Recognition of the HicA toxin by a nanobody

The starting design is a 125-residue nanobody modeled against HicA, the toxin of a toxin-antitoxin system from Pseudomonadota.

Target sequence: MKSRHRKTLEAIFRTPTSAAVVFSDIEALVIHLGGQVLEREGSRVRLVLGDVQWRCHRPPSGKEAKKYQVEEAREFLQRAGVEP

Starting nanobody: EVQLVESGGGLVEAGGSLRLSCVASGLTASEYTLAWFRQVPGQEREFVSHISTDGDFSYYADSVKGRFTISRDNAKNAMYLQMNELKPDDTAVYYCAALKPSRTSYTYGLDLYFWGQGTQVTVSS

Folding the sequences together gives this model.
Amino acid sequence: MKSRHRKTLEAIFRTPTSAAVVFSDIEALVIHLGGQVLEREGSRVRLVLGDVQWRCHRPPSGKEAKKYQVEEAREFLQRAGVEP
Amino acid sequence: EVQLVESGGGLVEAGGSLRLSCVASGLTASEYTLAWFRQVPGQEREFVSHISTDGDFSYYADSVKGRFTISRDNAKNAMYLQMNELKPDDTAVYYCAALKPSRTSYTYGLDLYFWGQGTQVTVSS
């Protein structure tokens, strides 16, 4: 049985890029992996895993990440050494 | 009182292997992400590997991927790092670290970890 975090990771890596990934699920995955979510001014957030960082804008609560954000999240996870 | 105690360090020839252990007390390890970092004197601590609270995810710095394997045994409150194909560049003090997964508005980065005292790994050429 796959955990919700495993499902989120798989969704982030799906091709073609999914429009259905909820941004807060990306944050929850990163926290589960031992990363940090740092809230900045306005909607800015910085996600940190190991020595890798991703700066982005958080959408309104409960909304899906834009496709380009899912692609950026994928690259962030790959740089941190996380694989589906 | 939280304590993380590393062991298993030592001197090894290039190409050799070592297995590091970290035993925690004063915390329930299953509530924490566990990690290995390493440090060469005069340099910043370098990420080596993380493992999630239940072990369902692990990930590695590029420099050690394929050679190092992190694992945990929550029943023993312990974490391990199997280091294979060691290189002189792997020479460092290795630190066990624990971080409770959380969200913050601002953080001190590495200050959120509980740290062990470190164990020396020396790889001779």

Residues are numbered sequentially along each chain, without an antibody numbering scheme. All structures and effects on binding are computed estimates that no experiment has tested.

The nanobody sits around the end of the target helix bearing I31, H32 and L33. In CDR2, D56 hydrogen bonds to target R6 and H32, F57 lies against target R6, L9, H32 and L33, and Y59 bonds to the backbone of target L33 while touching L49, G81 and V82. In CDR3, P101 and R103 rest on target I31, and R103 forms a salt bridge with target E27, close to the like charge of target R58. T33 of CDR1 meets target G34, while framework F47 and K65 meet target G50 and E83, respectively.

Each candidate carries substitutions in the nanobody and is compared with the parent sequence, the best design up to that point.

1. At first glance, L99R+R103D is predicted to hurt binding severely. In the parent's CDR3, L99 grazes target G34 and Q36, and R103 pairs with target E27. The candidate has no reliable pose, so its contacts are unknown. Reversing the charge at 103 plausibly costs that salt bridge, but the two substitutions are not separated here. Both are dropped.

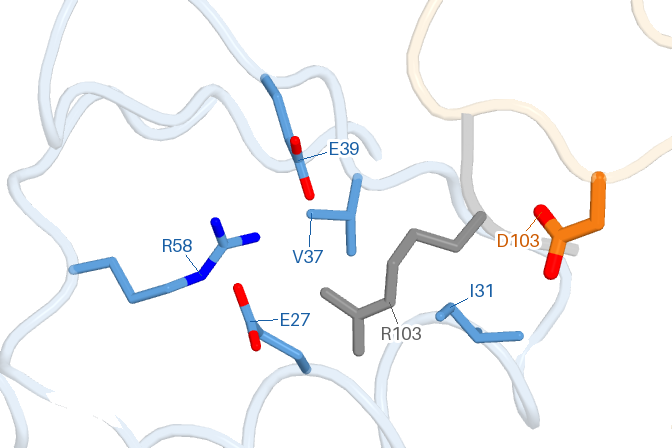
R103D overlaid on the parent's pose near target E27, I31 and R58, with the old side chain gray, the new one orange and target residues blue. Dashes in these pictures mark polar contacts in a single prediction; only those that persist from model to model count as bonds in the text.

2. For T33Q+D56A+F57V, the model expects binding to fall steeply. It cannot place this candidate with confidence. Alanine lacks the carboxylate that D56 offers target H32, valine has less surface than F57 to cover target L9 and L33, and glutamine needs more room than T33 beside target G34. Any of these may contribute, and the parent stays.

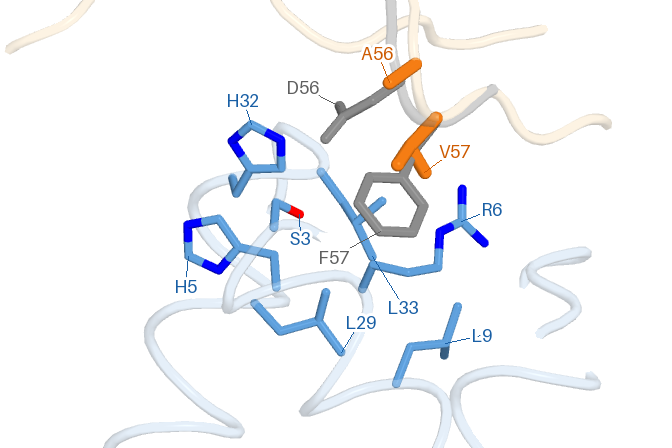
F57V and D56A overlaid on the parent's pose near target R6, L9, H32 and L33.

3. Looking at R103D alone, the computed verdict is unfavorable. No dependable pose emerges. In the parent's arrangement, aspartate would trade the attraction to target E27 for repulsion and offer less surface to target I31. This suggests that an acid is poorly suited while CDR3 sits this way, and R103 is retained.

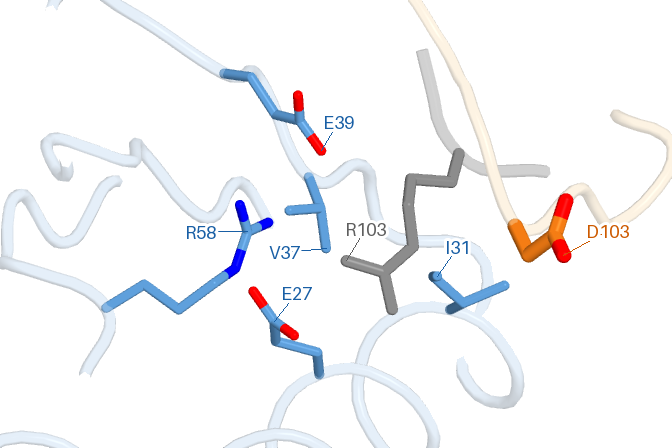
R103D overlaid on the parent's pose beside target E27, I31, E39 and R58.

4. There is reason to expect that T107N+G109A makes binding neither stronger nor weaker. In CDR3, N107 only brushes target L38 and R40, much as threonine brushes L38. A109 gains packing on target L38, where glycine merely skims Q36, and nanobody F47 and H50 pick up target D51 and L49. These additions are apparently too modest to matter, and the parent is unchanged.

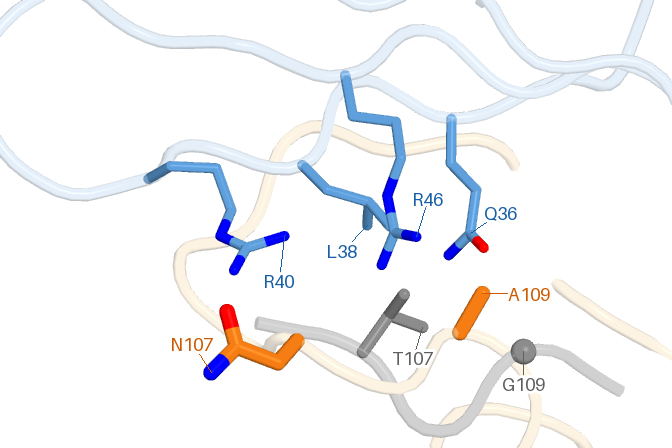
G109A and T107N with target Q36, L38, R40 and R46.

5. Should S102Y be made, recognition of the target is predicted to deteriorate. The small CDR3 serine lies lightly against target I31 and G35, and the tyrosine candidate finds no convincing pose. A ring may be hard to accommodate with the loop in its present position. The substitution is set aside.

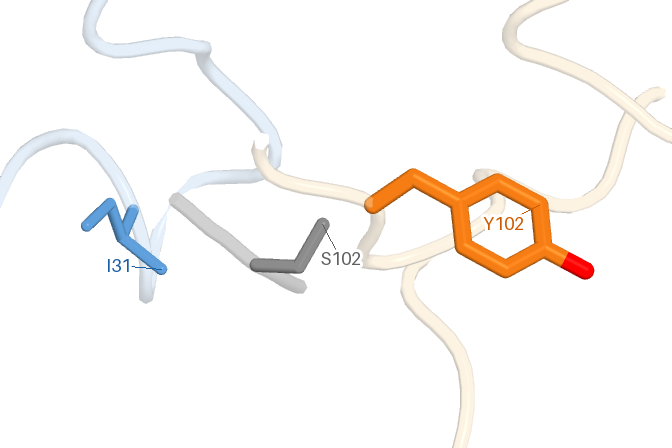
S102Y overlaid on the parent's pose next to target I31.

6. A quick assessment of D56E+P101H+R103E predicts much weaker binding. The model settles on no trustworthy pose. The substitutions lengthen the acid that bonds to target H32, replace the rigid proline on target I31, and reverse the charge facing target E27. Their individual costs are unknown, and none is kept.

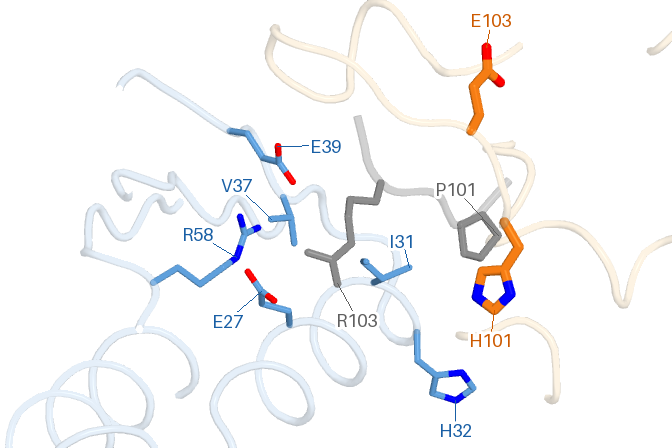
R103E and P101H overlaid on the parent's pose near target E27, I31, H32 and R58.

7. For S52D+D56S+S105W, the model expects binding to drop sharply. In the parent, S52 grazes target H32, D56 hydrogen bonds to it, and S105 of CDR3 just reaches target E39. Moving the CDR2 acid may disturb that bond, and tryptophan may crowd the target strand, but the pose is too uncertain to tell. The parent stays.

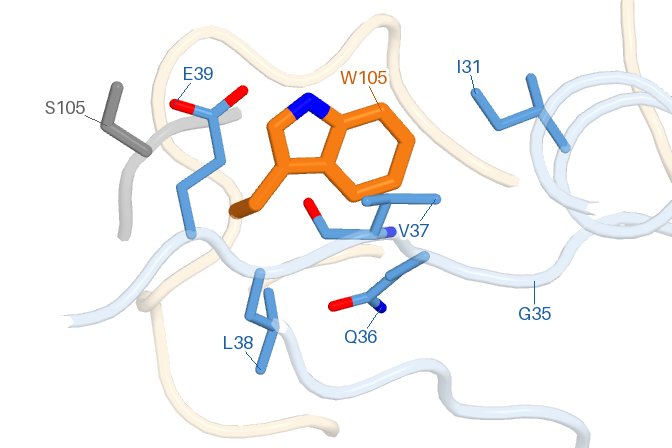
S105W overlaid on the parent's pose along target Q36, V37, L38 and E39.

8. Looking at S52N+S58T, the computed verdict is favorable. Where serine hardly reaches target H32, N52 hydrogen bonds to its backbone and packs on target L33. Nanobody H50 also gains a bond to the L33 backbone, although Y59 leaves target L49 and V82, and R103 leaves target I31. Carbonyls at a helix end often lack partners, which would suit an amide donor. Position 58 makes no lasting contact either way, so N52 is the likelier cause, though it is not tested alone. This candidate becomes the parent sequence.

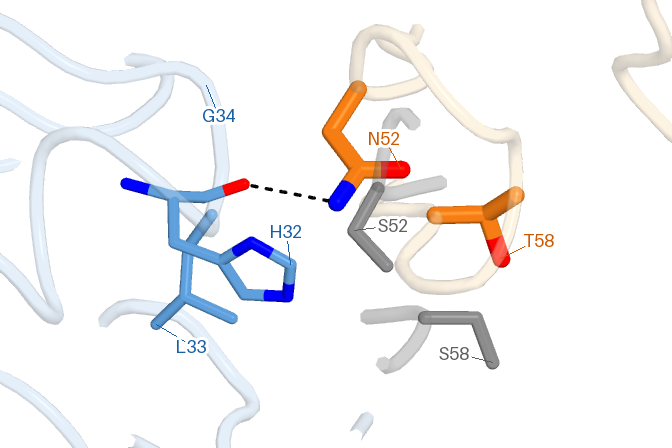
S52N and S58T with target H32, L33 and G34.

9. There is reason to expect that F57V+Y59S makes binding weaker. In the new parent, F57 spans target L33, L49 and V82, whereas valine reaches only L33. S59 bonds to the backbone of target A80 and touches G81, but gives up the tyrosine's contacts with target G50 and D51. Shrinking both CDR2 side chains probably leaves this largely nonpolar patch poorly covered. Neither is kept.

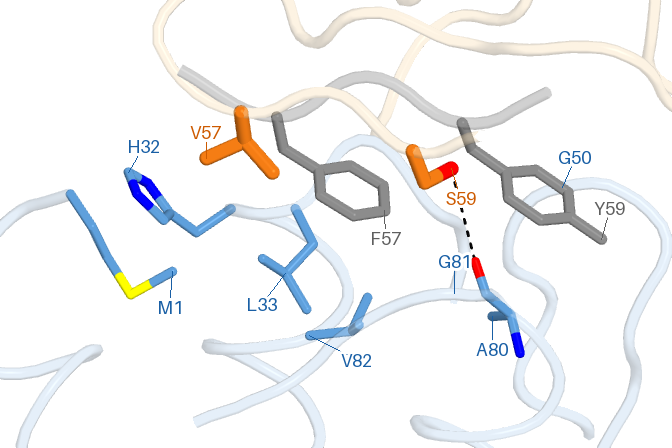
Y59S and F57V with target L33, G50, A80, G81 and V82.

10. Should F57K be made, recognition is predicted to deteriorate greatly. No credible pose remains. Lysine would bring a charge to the hydrophobic surface of target L33, L49 and V82, where shedding water is costly. This single substitution points to F57 as an anchor, and the phenylalanine stays.

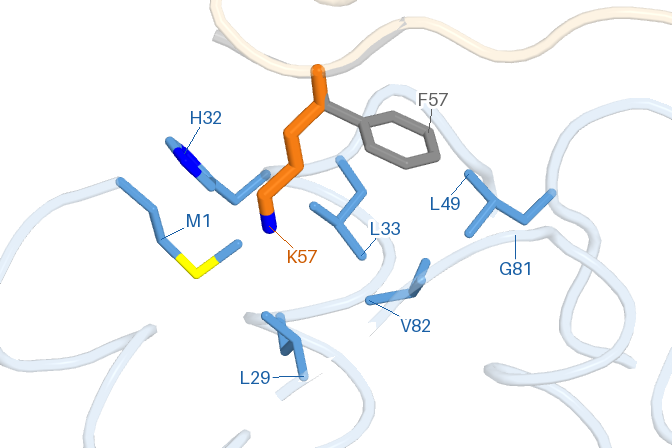
F57K overlaid on the parent's pose near target L33, L49 and V82.

11. On a first reading, T33Y+T104F+Y108Q is predicted to hurt binding. Y33 moves the CDR1 hydrogen bond from the backbone of target G34 to that of I31. F104 preserves the main-chain pairing of CDR3 with target V37 and E39 and adds packing on Q36, while position 108 stays out of steady contact. However, nanobody P101 loses target I31 and G34, and F47 loses target D51. The added bulk may displace neighbors, and the candidate is dropped.

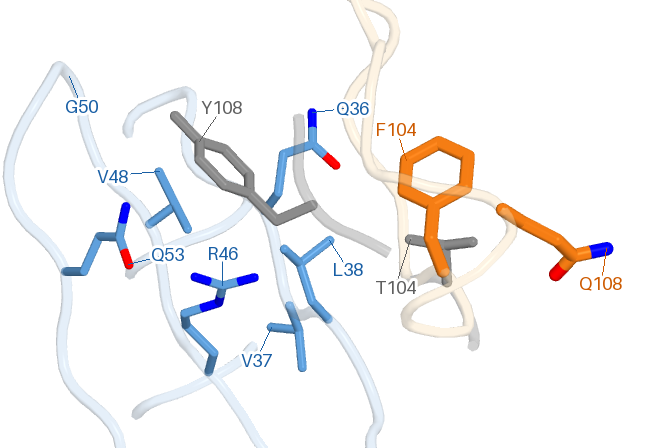
T104F and Y108Q with target Q36, V37, L38 and R46.

12. For G109L, the model expects binding to rise markedly. Glycine has no stable contact in this parent, whereas leucine packs on L38 and V48 of the target's strands. Nanobody R103 also regains target I31, while leaving E39. Burying an exposed hydrophobic patch is the probable benefit, and leucine reaches further than the alanine of candidate 4, which packs only on L38. G109L joins the parent sequence.

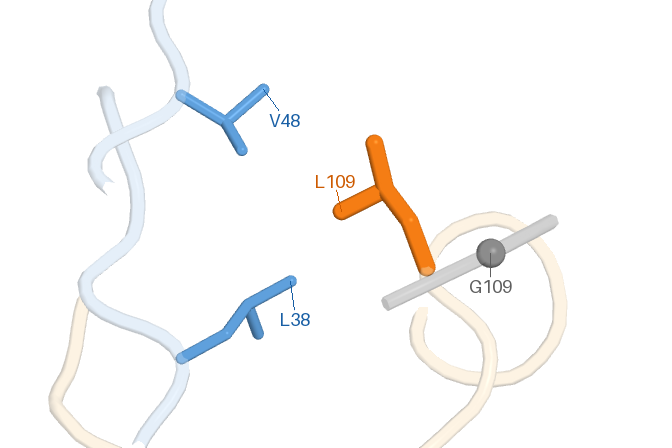
G109L with target L38 and V48.

13. Looking at R103E, the computed verdict is unfavorable. Arginine bridges to target E27 and lies on I31 and V37, while glutamate only skims target L38. Nanobody P101 also loses target I31 and G34. The acid appears to surrender one charged partner without finding another, and new CDR2 bonds to target H32 and R79 do not compensate. R103 is retained.

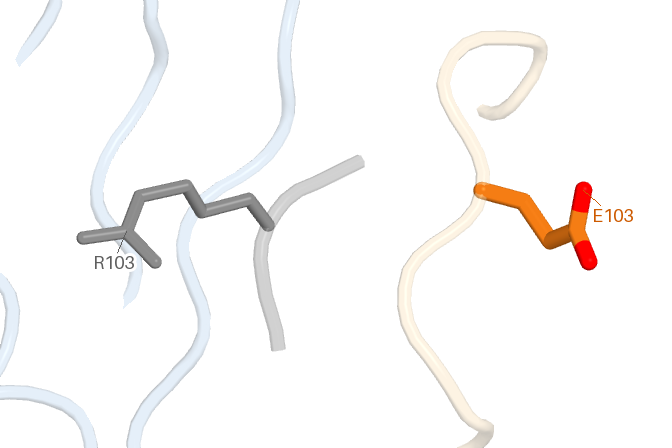
R103E with the parent overlaid on the candidate's pose, where no target residue is near enough to draw.

14. There is reason to expect that H50Q+D54Q+K100N makes binding weaker. In CDR2, Q50 bonds to the backbone of target G34 instead of L33 and loses packing on target L49, while position 54 still only grazes target H32. In CDR3, N100 gains a main-chain bond to target Q36, but S102 loses its bonds to Q36's side chain and V37's backbone. The disturbed network may explain the decline, and the parent stays.

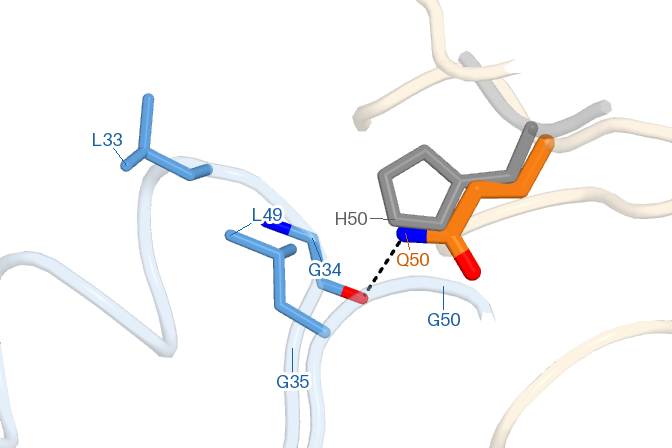
H50Q with target L33, G34, L49 and G50.

15. Should F57V+S102I be made, recognition is predicted to deteriorate badly. V57 keeps target L33 but loses V82. S102 bonds to target Q36 and pairs with the V37 backbone, whereas isoleucine only brushes these residues and I31. Both the CDR2 packing and the CDR3 hydrogen bonding suffer, so the blame cannot be divided. Neither substitution is kept.

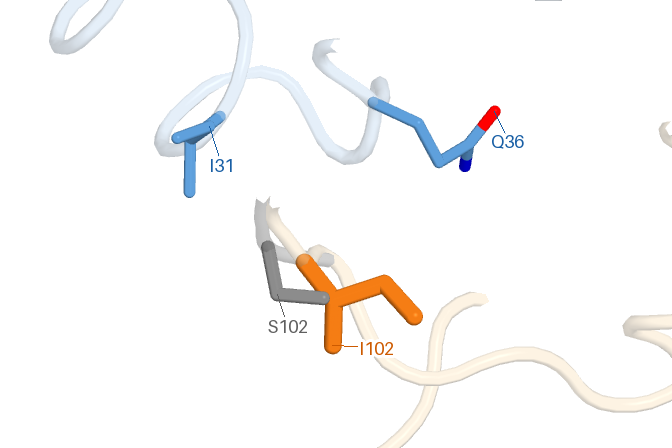
S102I with target I31 and Q36.

16. A brief look at Y106H+T107S predicts essentially unchanged binding. H106 loses the tyrosine's main-chain pairing with target E39 and its packing on R40, while S107 gains a main-chain bond to target R40. Loss and gain in this stretch of CDR3 seem to cancel, and the parent stands.

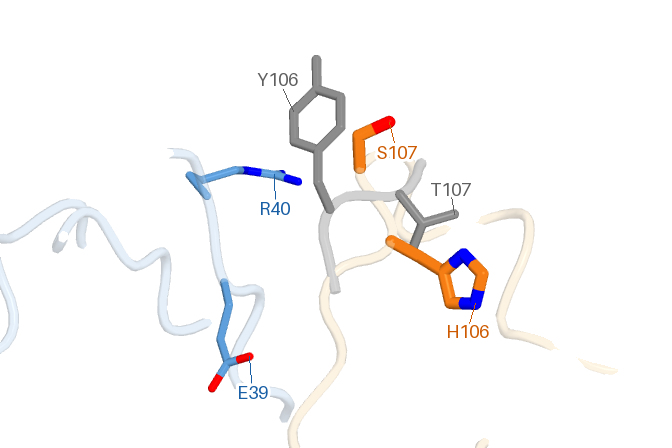
T107S and Y106H with target E39 and R40.

17. For Y59L+S102Y+R103D, the model expects binding to rise. The pose shifts, and D103 forms a salt bridge with target R40, bonds to the E39 backbone and packs on L38. Nanobody T104 and Y106 add main-chain bonds to R40. Y102 keeps only a main-chain bond to target Q36, and L59 exchanges the tyrosine's contacts around target D51 for L49 and G81. S102Y and R103D are each unfavorable alone in the starting design, so their value seems to depend on the new seating, which gives the acid a positive partner. No one substitution can be credited, and all are carried forward.

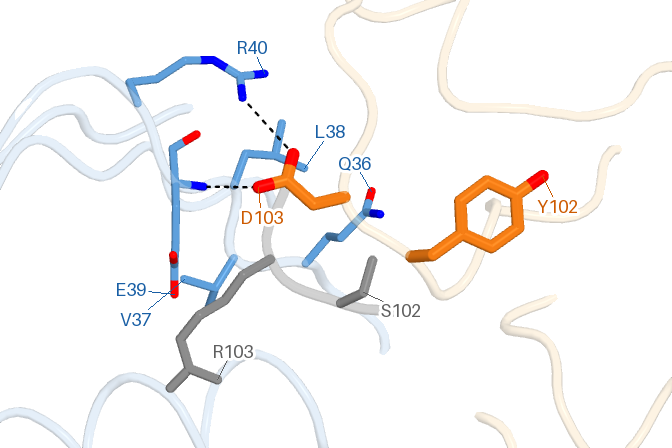
R103D and S102Y with the parent overlaid on the candidate's pose, beside target Q36, L38, E39 and R40.

The best design overall is candidate 17, which carries S52N+S58T+Y59L+S102Y+R103D+G109L. Its modeled interface is confident, and its predicted binding is far better than that of the starting design.

Final nanobody: EVQLVESGGGLVEAGGSLRLSCVASGLTASEYTLAWFRQVPGQEREFVSHINTDGDFTLYADSVKGRFTISRDNAKNAMYLQMNELKPDDTAVYYCAALKPYDTSYTYLLDLYFWGQGTQVTVSS

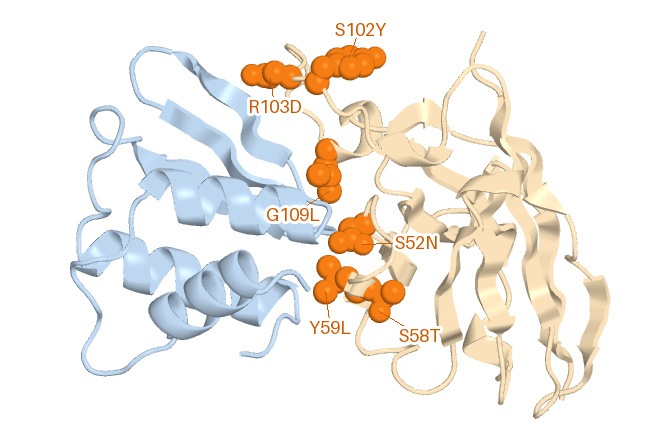
The final complex, with the target pale blue, the nanobody pale orange and side chains that differ from the start as orange spheres.

The predictions favor a binder that supplies hydrogen bonds to the backbone of target H32, L33 and G34, here from the compact polar side chains of N52, H50 and T33. Beside this helix end, they favor an aromatic ring at nanobody position 57 against target L33, with a sizable hydrophobic neighbor at 59 near target L49 and G81.

Along the target's strands, they favor CDR3 main-chain bonds to Q36, R40 and R46, and leucine over L38 and V48. Leucine at nanobody position 109 gives the clearest single gain, although in the final pose L112 covers that patch and L109 moves against target D51. The preferred charge at position 103 follows the pose: arginine when it faces target E27, aspartate when it reaches target R40.

The models argue against a charge at position 57 and, less directly, against a small side chain there. They also disfavor an acid at 103 that has no positive partner, and changes that break the CDR3 hydrogen bonds to the target strand without replacing them.